Q: How does this starting nanobody sit on its target, a Sel1 repeat family protein from Hyphomicrobiales?

Target: MIRSATLPRPAVEKGTSAEMLFHLGMMYRLGREVERNYVTAHKWFNIAALKGSHEARRCRCEISREMTAPEIAEAQRQARDWISLH

Nanobody: EVQLAESGGGLVEPGGSLRLSCAASGRIEGLAYVGWGRQAPGKQRELVATIFSEGNKLYVDSVKGRFTISRDNAKNTVYLQMNSLKPEDTAVYYCNALRRINPGTYEYSWGQGTQVTVSS

A: The structures and binding effects here are all model predictions, with no assay behind them. Numbering runs sequentially along each chain, not by an antibody scheme.

The binder's CDR1, CDR2 and CDR3 cover a target helix bearing Met20, Phe22, His23, Met26 and Met27. Framework Leu47 pairs backbones with target Glu33, and CDR3 also reaches target Arg32 and Glu55. Each step makes swaps in the incumbent, the best binder so far.

Q: Binder Tyr106 rests on target Phe22 and Met26 and hydrogen-bonds to Glu55. What's the predicted binding outcome of Tyr106Phe?

A: No meaningful shift. Phenylalanine keeps the ring contacts without the hydrogen bond, suggesting the hydroxyl is dispensable. Tyr106 stays for now.

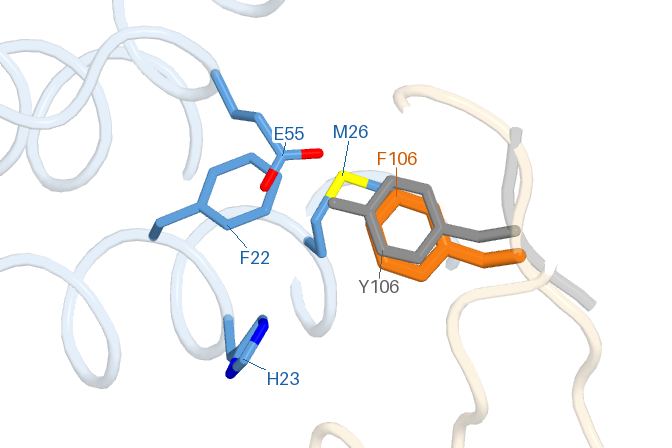
Tyr106Phe beside target Phe22, His23, Met26 and Glu55, with the old side chain gray, the new one orange and target residues blue. Here and below, any dashes link polar atoms that lie close in one sampled model; the description keeps to bonds found in a majority of the models.

Q: Tyr59 in CDR2 only grazes target Pro10 and Ala11. True or false: Tyr59Phe is predicted to outperform the incumbent.

A: False, the two would tie. Phenylalanine is just as peripheral, and the incumbent stands.

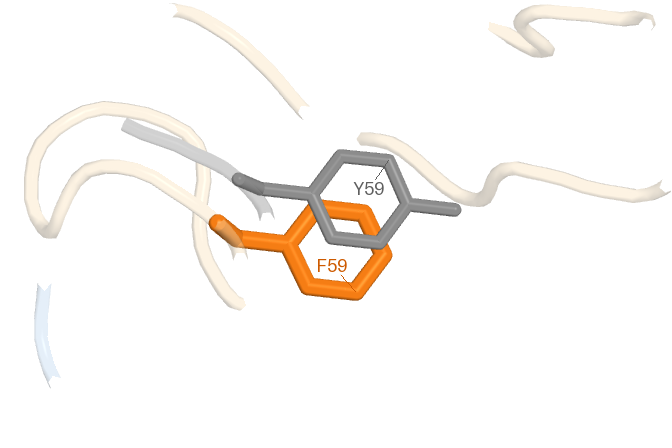
Tyr59Phe, with no target residue near enough to draw.

Q: Binder Ala32 touches target His23, while binder Lys57 brushes target Met20. Should Ala32Met/Lys57Arg go into affinity maturation?

A: Optional; predicted binding seems unaffected. Met32 adds target Phe22 and Met26 and a backbone hydrogen bond to His23, while Arg57 finds no lasting partner. The extra contacts bring no evident benefit, and neither swap is kept.

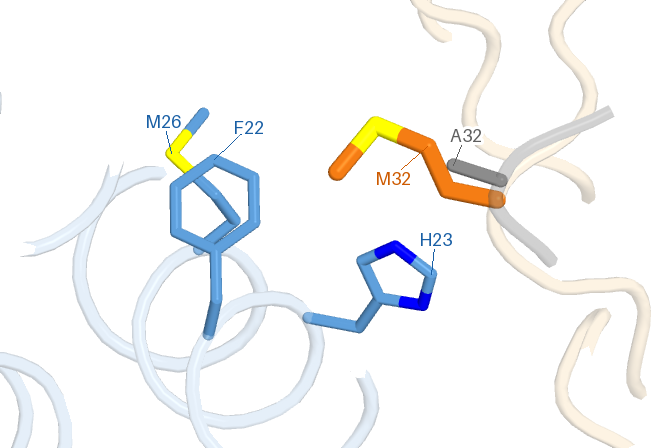
Ala32Met beside target Phe22, His23 and Met26.

Q: Tyr108 in CDR3 lies against target Arg32 and Glu33, hydrogen-bonding to the latter. What does Tyr108Asp do to predicted binding?

A: It causes a large reduction, leaving no dependable pose. Losing the broad ring probably hurts, and a negative charge near target Glu33 may add to that.

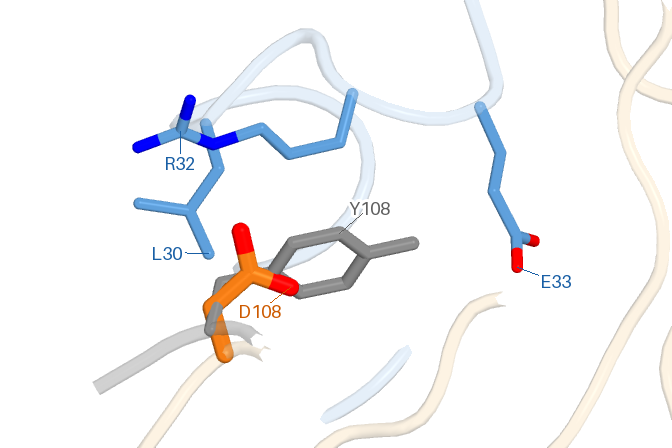
Tyr108Asp beside target Leu30, Arg32 and Glu33.

Q: Back to binder Tyr59, at the fringe of target Pro10 and Ala11. True or false: Tyr59Gly should bind better in the model.

A: False, it ties and is set aside. Glycine still skims the same residues, so this side chain apparently contributes little.

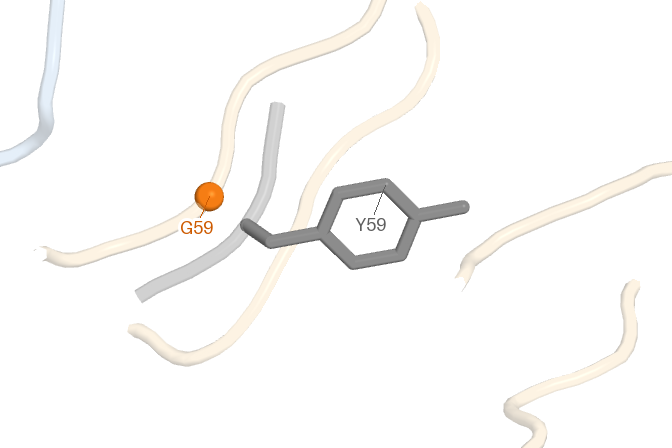
Tyr59Gly, with no target residue close enough to show.

Q: Binder Leu58 nestles against target Pro10, Ala11 and Met20, and Tyr108 against target Arg32 and Glu33. Is Leu58Met/Tyr108Arg worth taking forward?

A: No; it seems to undermine predicted binding severely, and the pose becomes uncertain. Losing the Tyr108 ring again could explain it, but methionine's share is unknown.

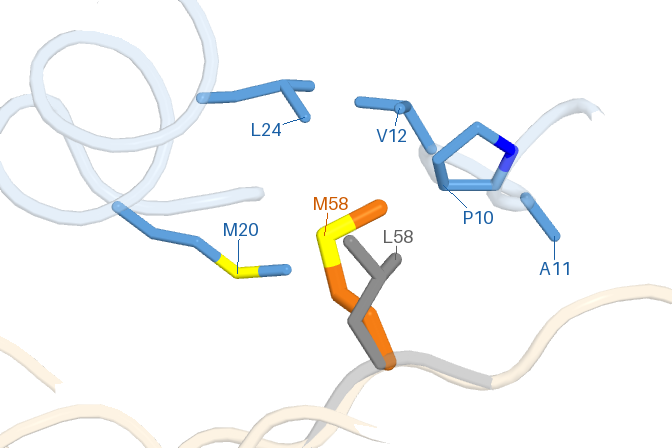
Leu58Met, overlaid on the incumbent's pose, beside target Pro10, Ala11, Val12, Met20 and Leu24.

Q: Binder Tyr33 contacts target His23 and Met27, and Asn56 contacts target Met20. What outcome is expected for Tyr33Phe/Asn56His?

A: A reduction, with no reliable pose to inspect. The missing hydroxyl or the bulkier histidine could be responsible; this step cannot separate them.

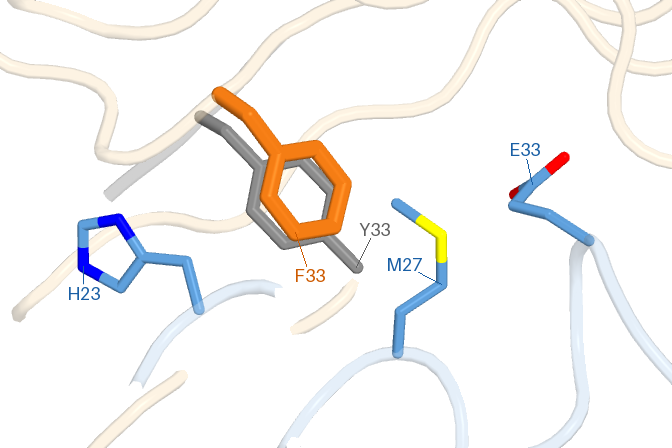
Tyr33Phe beside target His23, Met27 and Glu33.

Q: Glu29 in CDR1 has no stable contact with the target. True or false: Glu29Ser would beat the incumbent in predicted binding.

A: False, they would be level. Serine makes no stable contact either, as expected away from the interface, and Glu29 remains.

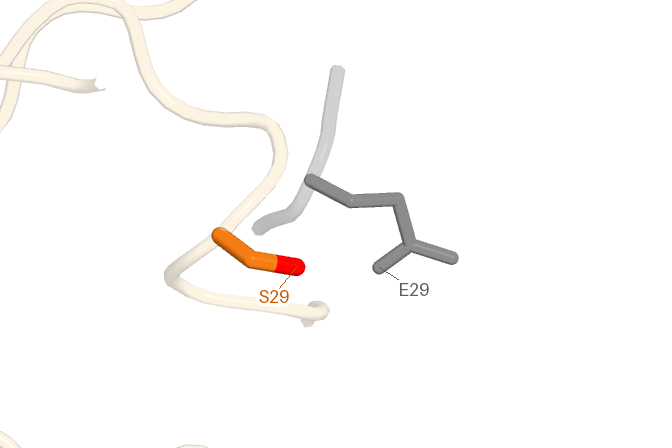
Glu29Ser, with no target residue within drawing range.

Q: Binder Ile28 has no regular partner, while Tyr108 covers target Arg32 and Glu33. Does Ile28Thr/Tyr108Asp belong in the maturation round?

A: No; predicted binding falls sharply and no trustworthy pose emerges. Tyr108Asp does this alone, and Thr28 evidently offers no rescue.

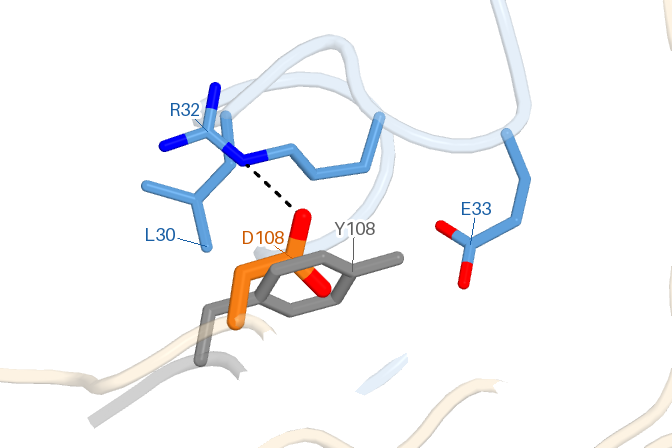
Tyr108Asp from this pair, beside target Leu30, Arg32 and Glu33.

Q: Binder Arg100 forms a salt bridge with target Glu55, and Tyr106 touches target Phe22, Met26 and Glu55. What's the modelled outcome of Arg100Val/Tyr106Lys?

A: A large reduction, without a settled pose. The pair removes the salt bridge and replaces a ring with a charge beside hydrophobic residues; either might be costly.

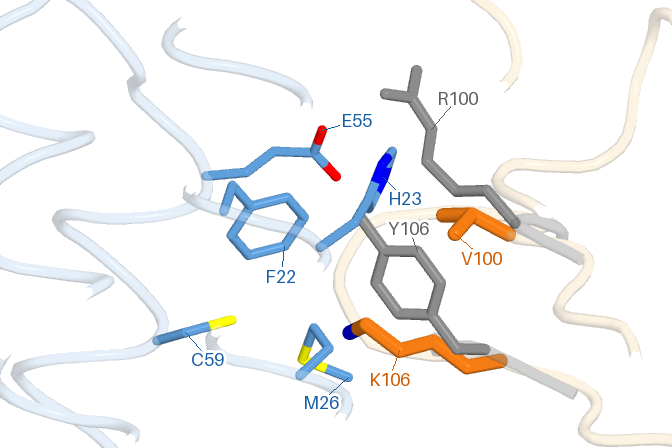
Arg100Val/Tyr106Lys, overlaid on the incumbent's pose, beside target Phe22, His23, Met26, Glu55 and Cys59.

Q: Binder Leu58 sits against target Pro10, Ala11 and Met20, and Gly104 just reaches target Glu55 and Arg58. True or false: Leu58Phe/Gly104Ser is predicted to come out ahead.

A: False, it would underperform, and its placement is unclear. A rigid ring may fit poorly where leucine sits, though serine could also contribute.

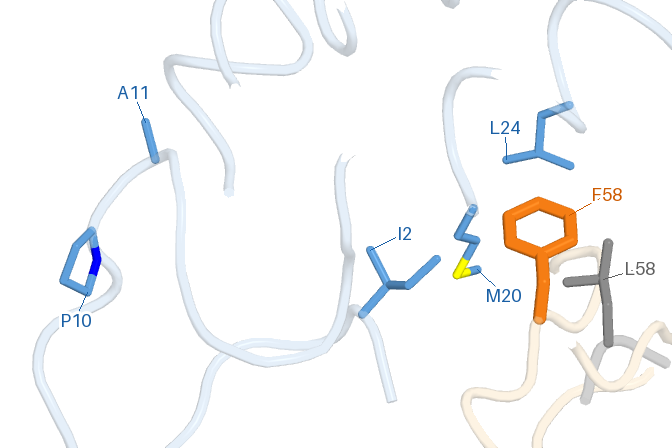
Leu58Phe beside target Ile2, Pro10, Ala11, Met20 and Leu24.

Q: Binder Gly104 skims target Glu55 and Arg58, and Tyr106 meets target Phe22, Met26 and Glu55. Should Gly104Ile/Tyr106Phe go forward?

A: Yes; it seems to boost predicted binding and becomes the incumbent. Ile104 lies against target Glu55, Arg58 and Cys59, and Phe106 against Phe22, His23 and Met26, although binder Arg100 loses its salt bridge. Since Tyr106Phe alone ties, the gain likely comes from isoleucine covering surface that glycine leaves bare.

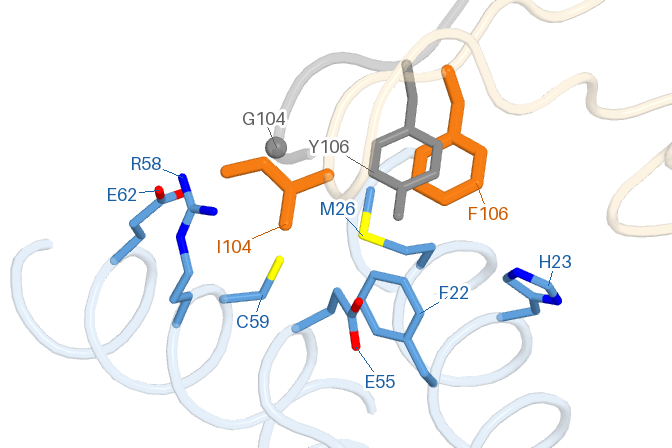
Gly104Ile/Tyr106Phe beside target Phe22, His23, Met26, Glu55, Arg58 and Cys59.

Q: Binder Asn96 now only brushes target Glu33. What's the predicted effect of Asn96Gln?

A: A reduction, so Asn96 stays. The longer glutamine makes fuller contact with target Glu33, so the contacts don't explain the loss.

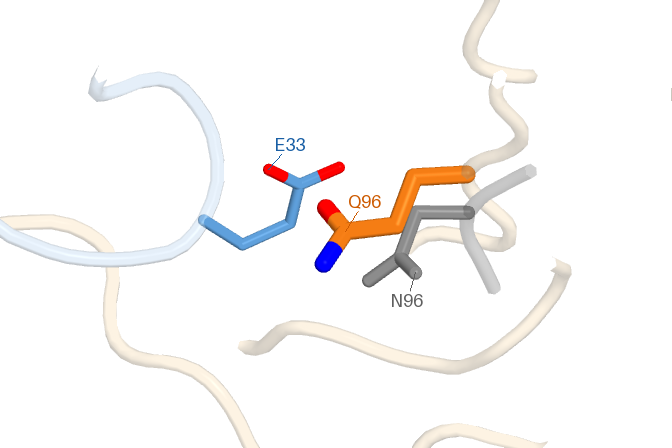
Asn96Gln beside target Glu33.

Q: Binder Asn56 leans on target Met20, and Asn102 has no consistent contact. True or false: Asn56Glu/Asn102Gly would outperform the incumbent in the model.

A: True, and it takes over. Glu56 keeps target Met20 and hydrogen-bonds to Ser17, which binder Glu54 releases. Gly102 still has no partner. The new bond or a more flexible CDR3 might help, but neither swap is isolated.

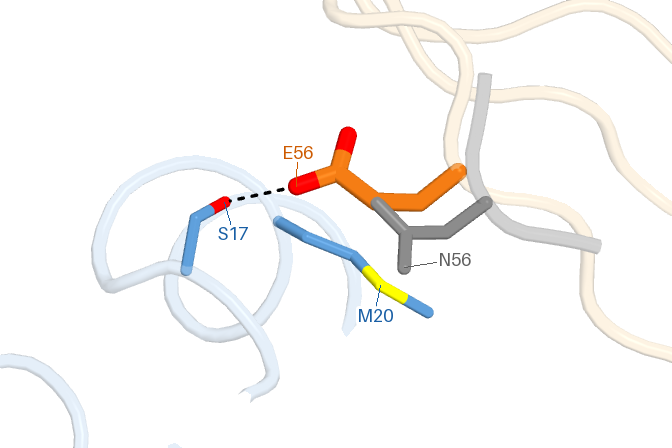
Asn56Glu beside target Ser17 and Met20.

Q: Binder Glu54 sits near the like charge of target Glu19. Should Glu54Asn go into affinity maturation?

A: Yes; it seems to strengthen predicted binding and is carried forward. Asn54 hydrogen-bonds to target Ser17, and a neutral amide presumably relieves the repulsion. Elsewhere, binder Val60 and Asp61 engage target Arg9, while binder Ala32 lets go of target His23.

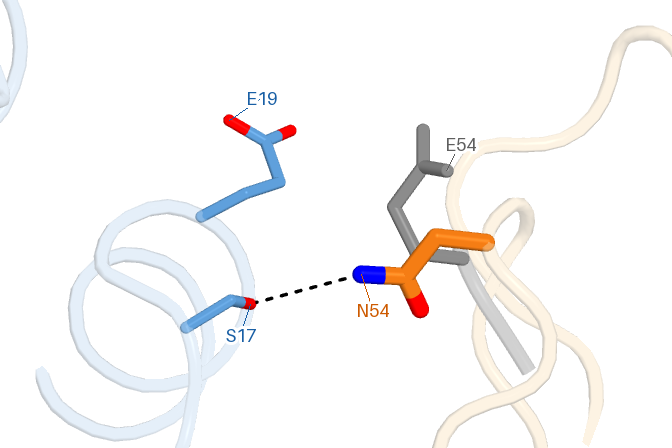
Glu54Asn beside target Ser17 and Glu19.

Q: Binder Tyr108 still lies on target Arg32 and Glu33, with a hydrogen bond to Glu33. What's the computed outcome of Tyr108Asn?

A: A large reduction, with no dependable pose. Acidic, basic and neutral replacements have all appeared in much poorer designs, pointing to the lost ring more than to charge.

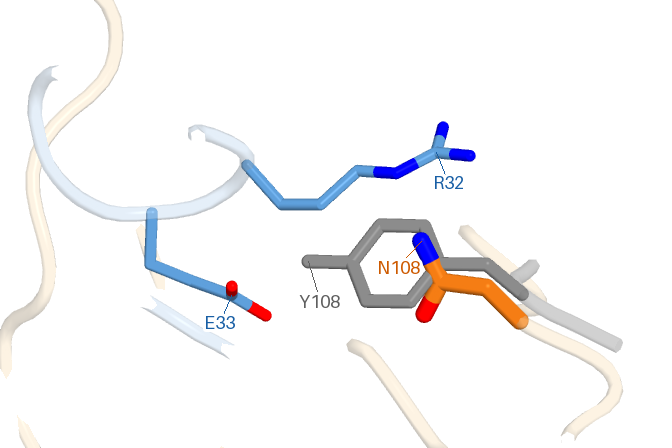
Tyr108Asn beside target Arg32 and Glu33.

Q: Binder Leu58 now touches target Pro10, Met20 and Met27. True or false: Leu58His is expected to bind better.

A: False, it would underperform badly, and the pose is unresolved. This hydrophobic patch probably suits leucine's shape and nonpolar character, consistent with the earlier methionine and phenylalanine pairs.

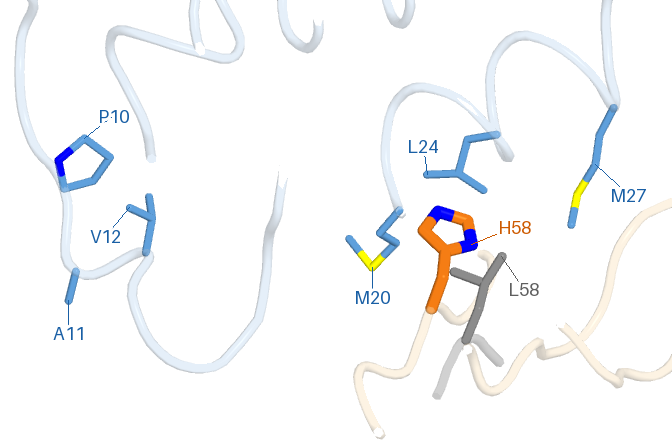
Leu58His beside target Pro10, Ala11, Val12, Met20, Leu24 and Met27.

Q: Leu98 in CDR3 makes only glancing contact with target His23. Is Leu98Ala one to take forward?

A: Yes; it seems to improve predicted binding and becomes the incumbent. Ala98 has no lasting target contact. Binder Tyr108 trades packing on target Glu33 for Leu30, while binder Thr50 and Phe106 lose target Met27 and Met26, respectively. Less bulk may let CDR3 settle differently, but the contacts give no clear explanation.

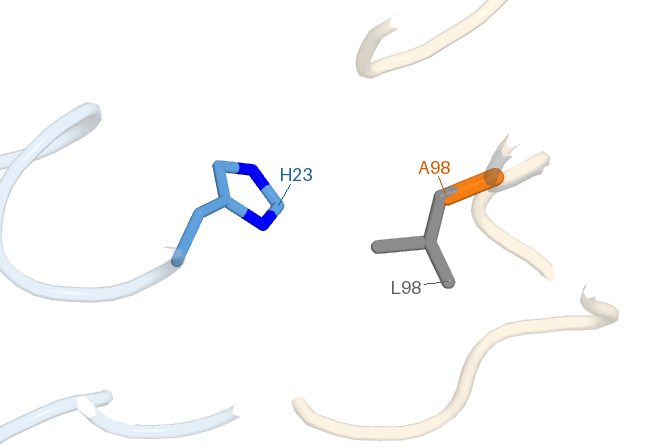
Leu98Ala beside target His23.

Q: Which design is best overall?

A: The one carrying Glu54Asn/Asn56Glu/Leu98Ala/Asn102Gly/Gly104Ile/Tyr106Phe, which is predicted to bind far better than the start and has a confidently modelled interface.

Final nanobody: EVQLAESGGGLVEPGGSLRLSCAASGRIEGLAYVGWGRQAPGKQRELVATIFSNGEKLYVDSVKGRFTISRDNAKNTVYLQMNSLKPEDTAVYYCNAARRIGPITFEYSWGQGTQVTVSS

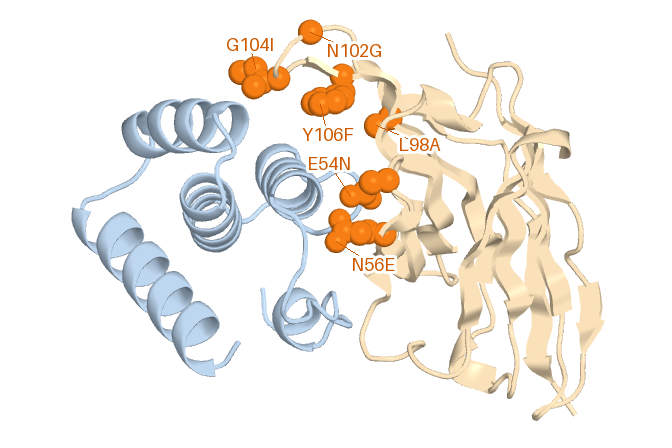
The final complex, with the target pale blue, the binder pale orange and side chains that differ from the start as orange spheres.

Q: What does this target want from a binder?

A: The predictions favor tyrosine at binder position 108, over target Leu30 and Arg32, and leucine at 58, against target Pro10 and Met20. They also favor isoleucine at 104, reaching target Phe22, Glu55, Arg58 and Cys59, alongside an aromatic ring at 106 on target Phe22 and His23.

Near target Ser17 and Glu19, they prefer neutral, hydrogen-bonding Asn54, with Glu56 also bonding to Ser17. Small Ala98 and the original Asn96 do better than their larger alternatives.

In the final model, binder Tyr33 and Phe52 also cover target His23, Leu47 pairs backbones with target Glu33, and Arg100 forms a salt bridge with target Glu19. Binder residues 59 to 64 run along the target loop from Pro8 to Glu13, with Tyr59 bonding through its backbone. None of these contacts is tested in isolation, though the side chains at binder 29 and 59 appear tolerant in the starting design.

The predictions argue against giving up the ring at 108, putting a ring at 58 or leaving an acid beside target Glu19, and against assuming that more contact means tighter binding.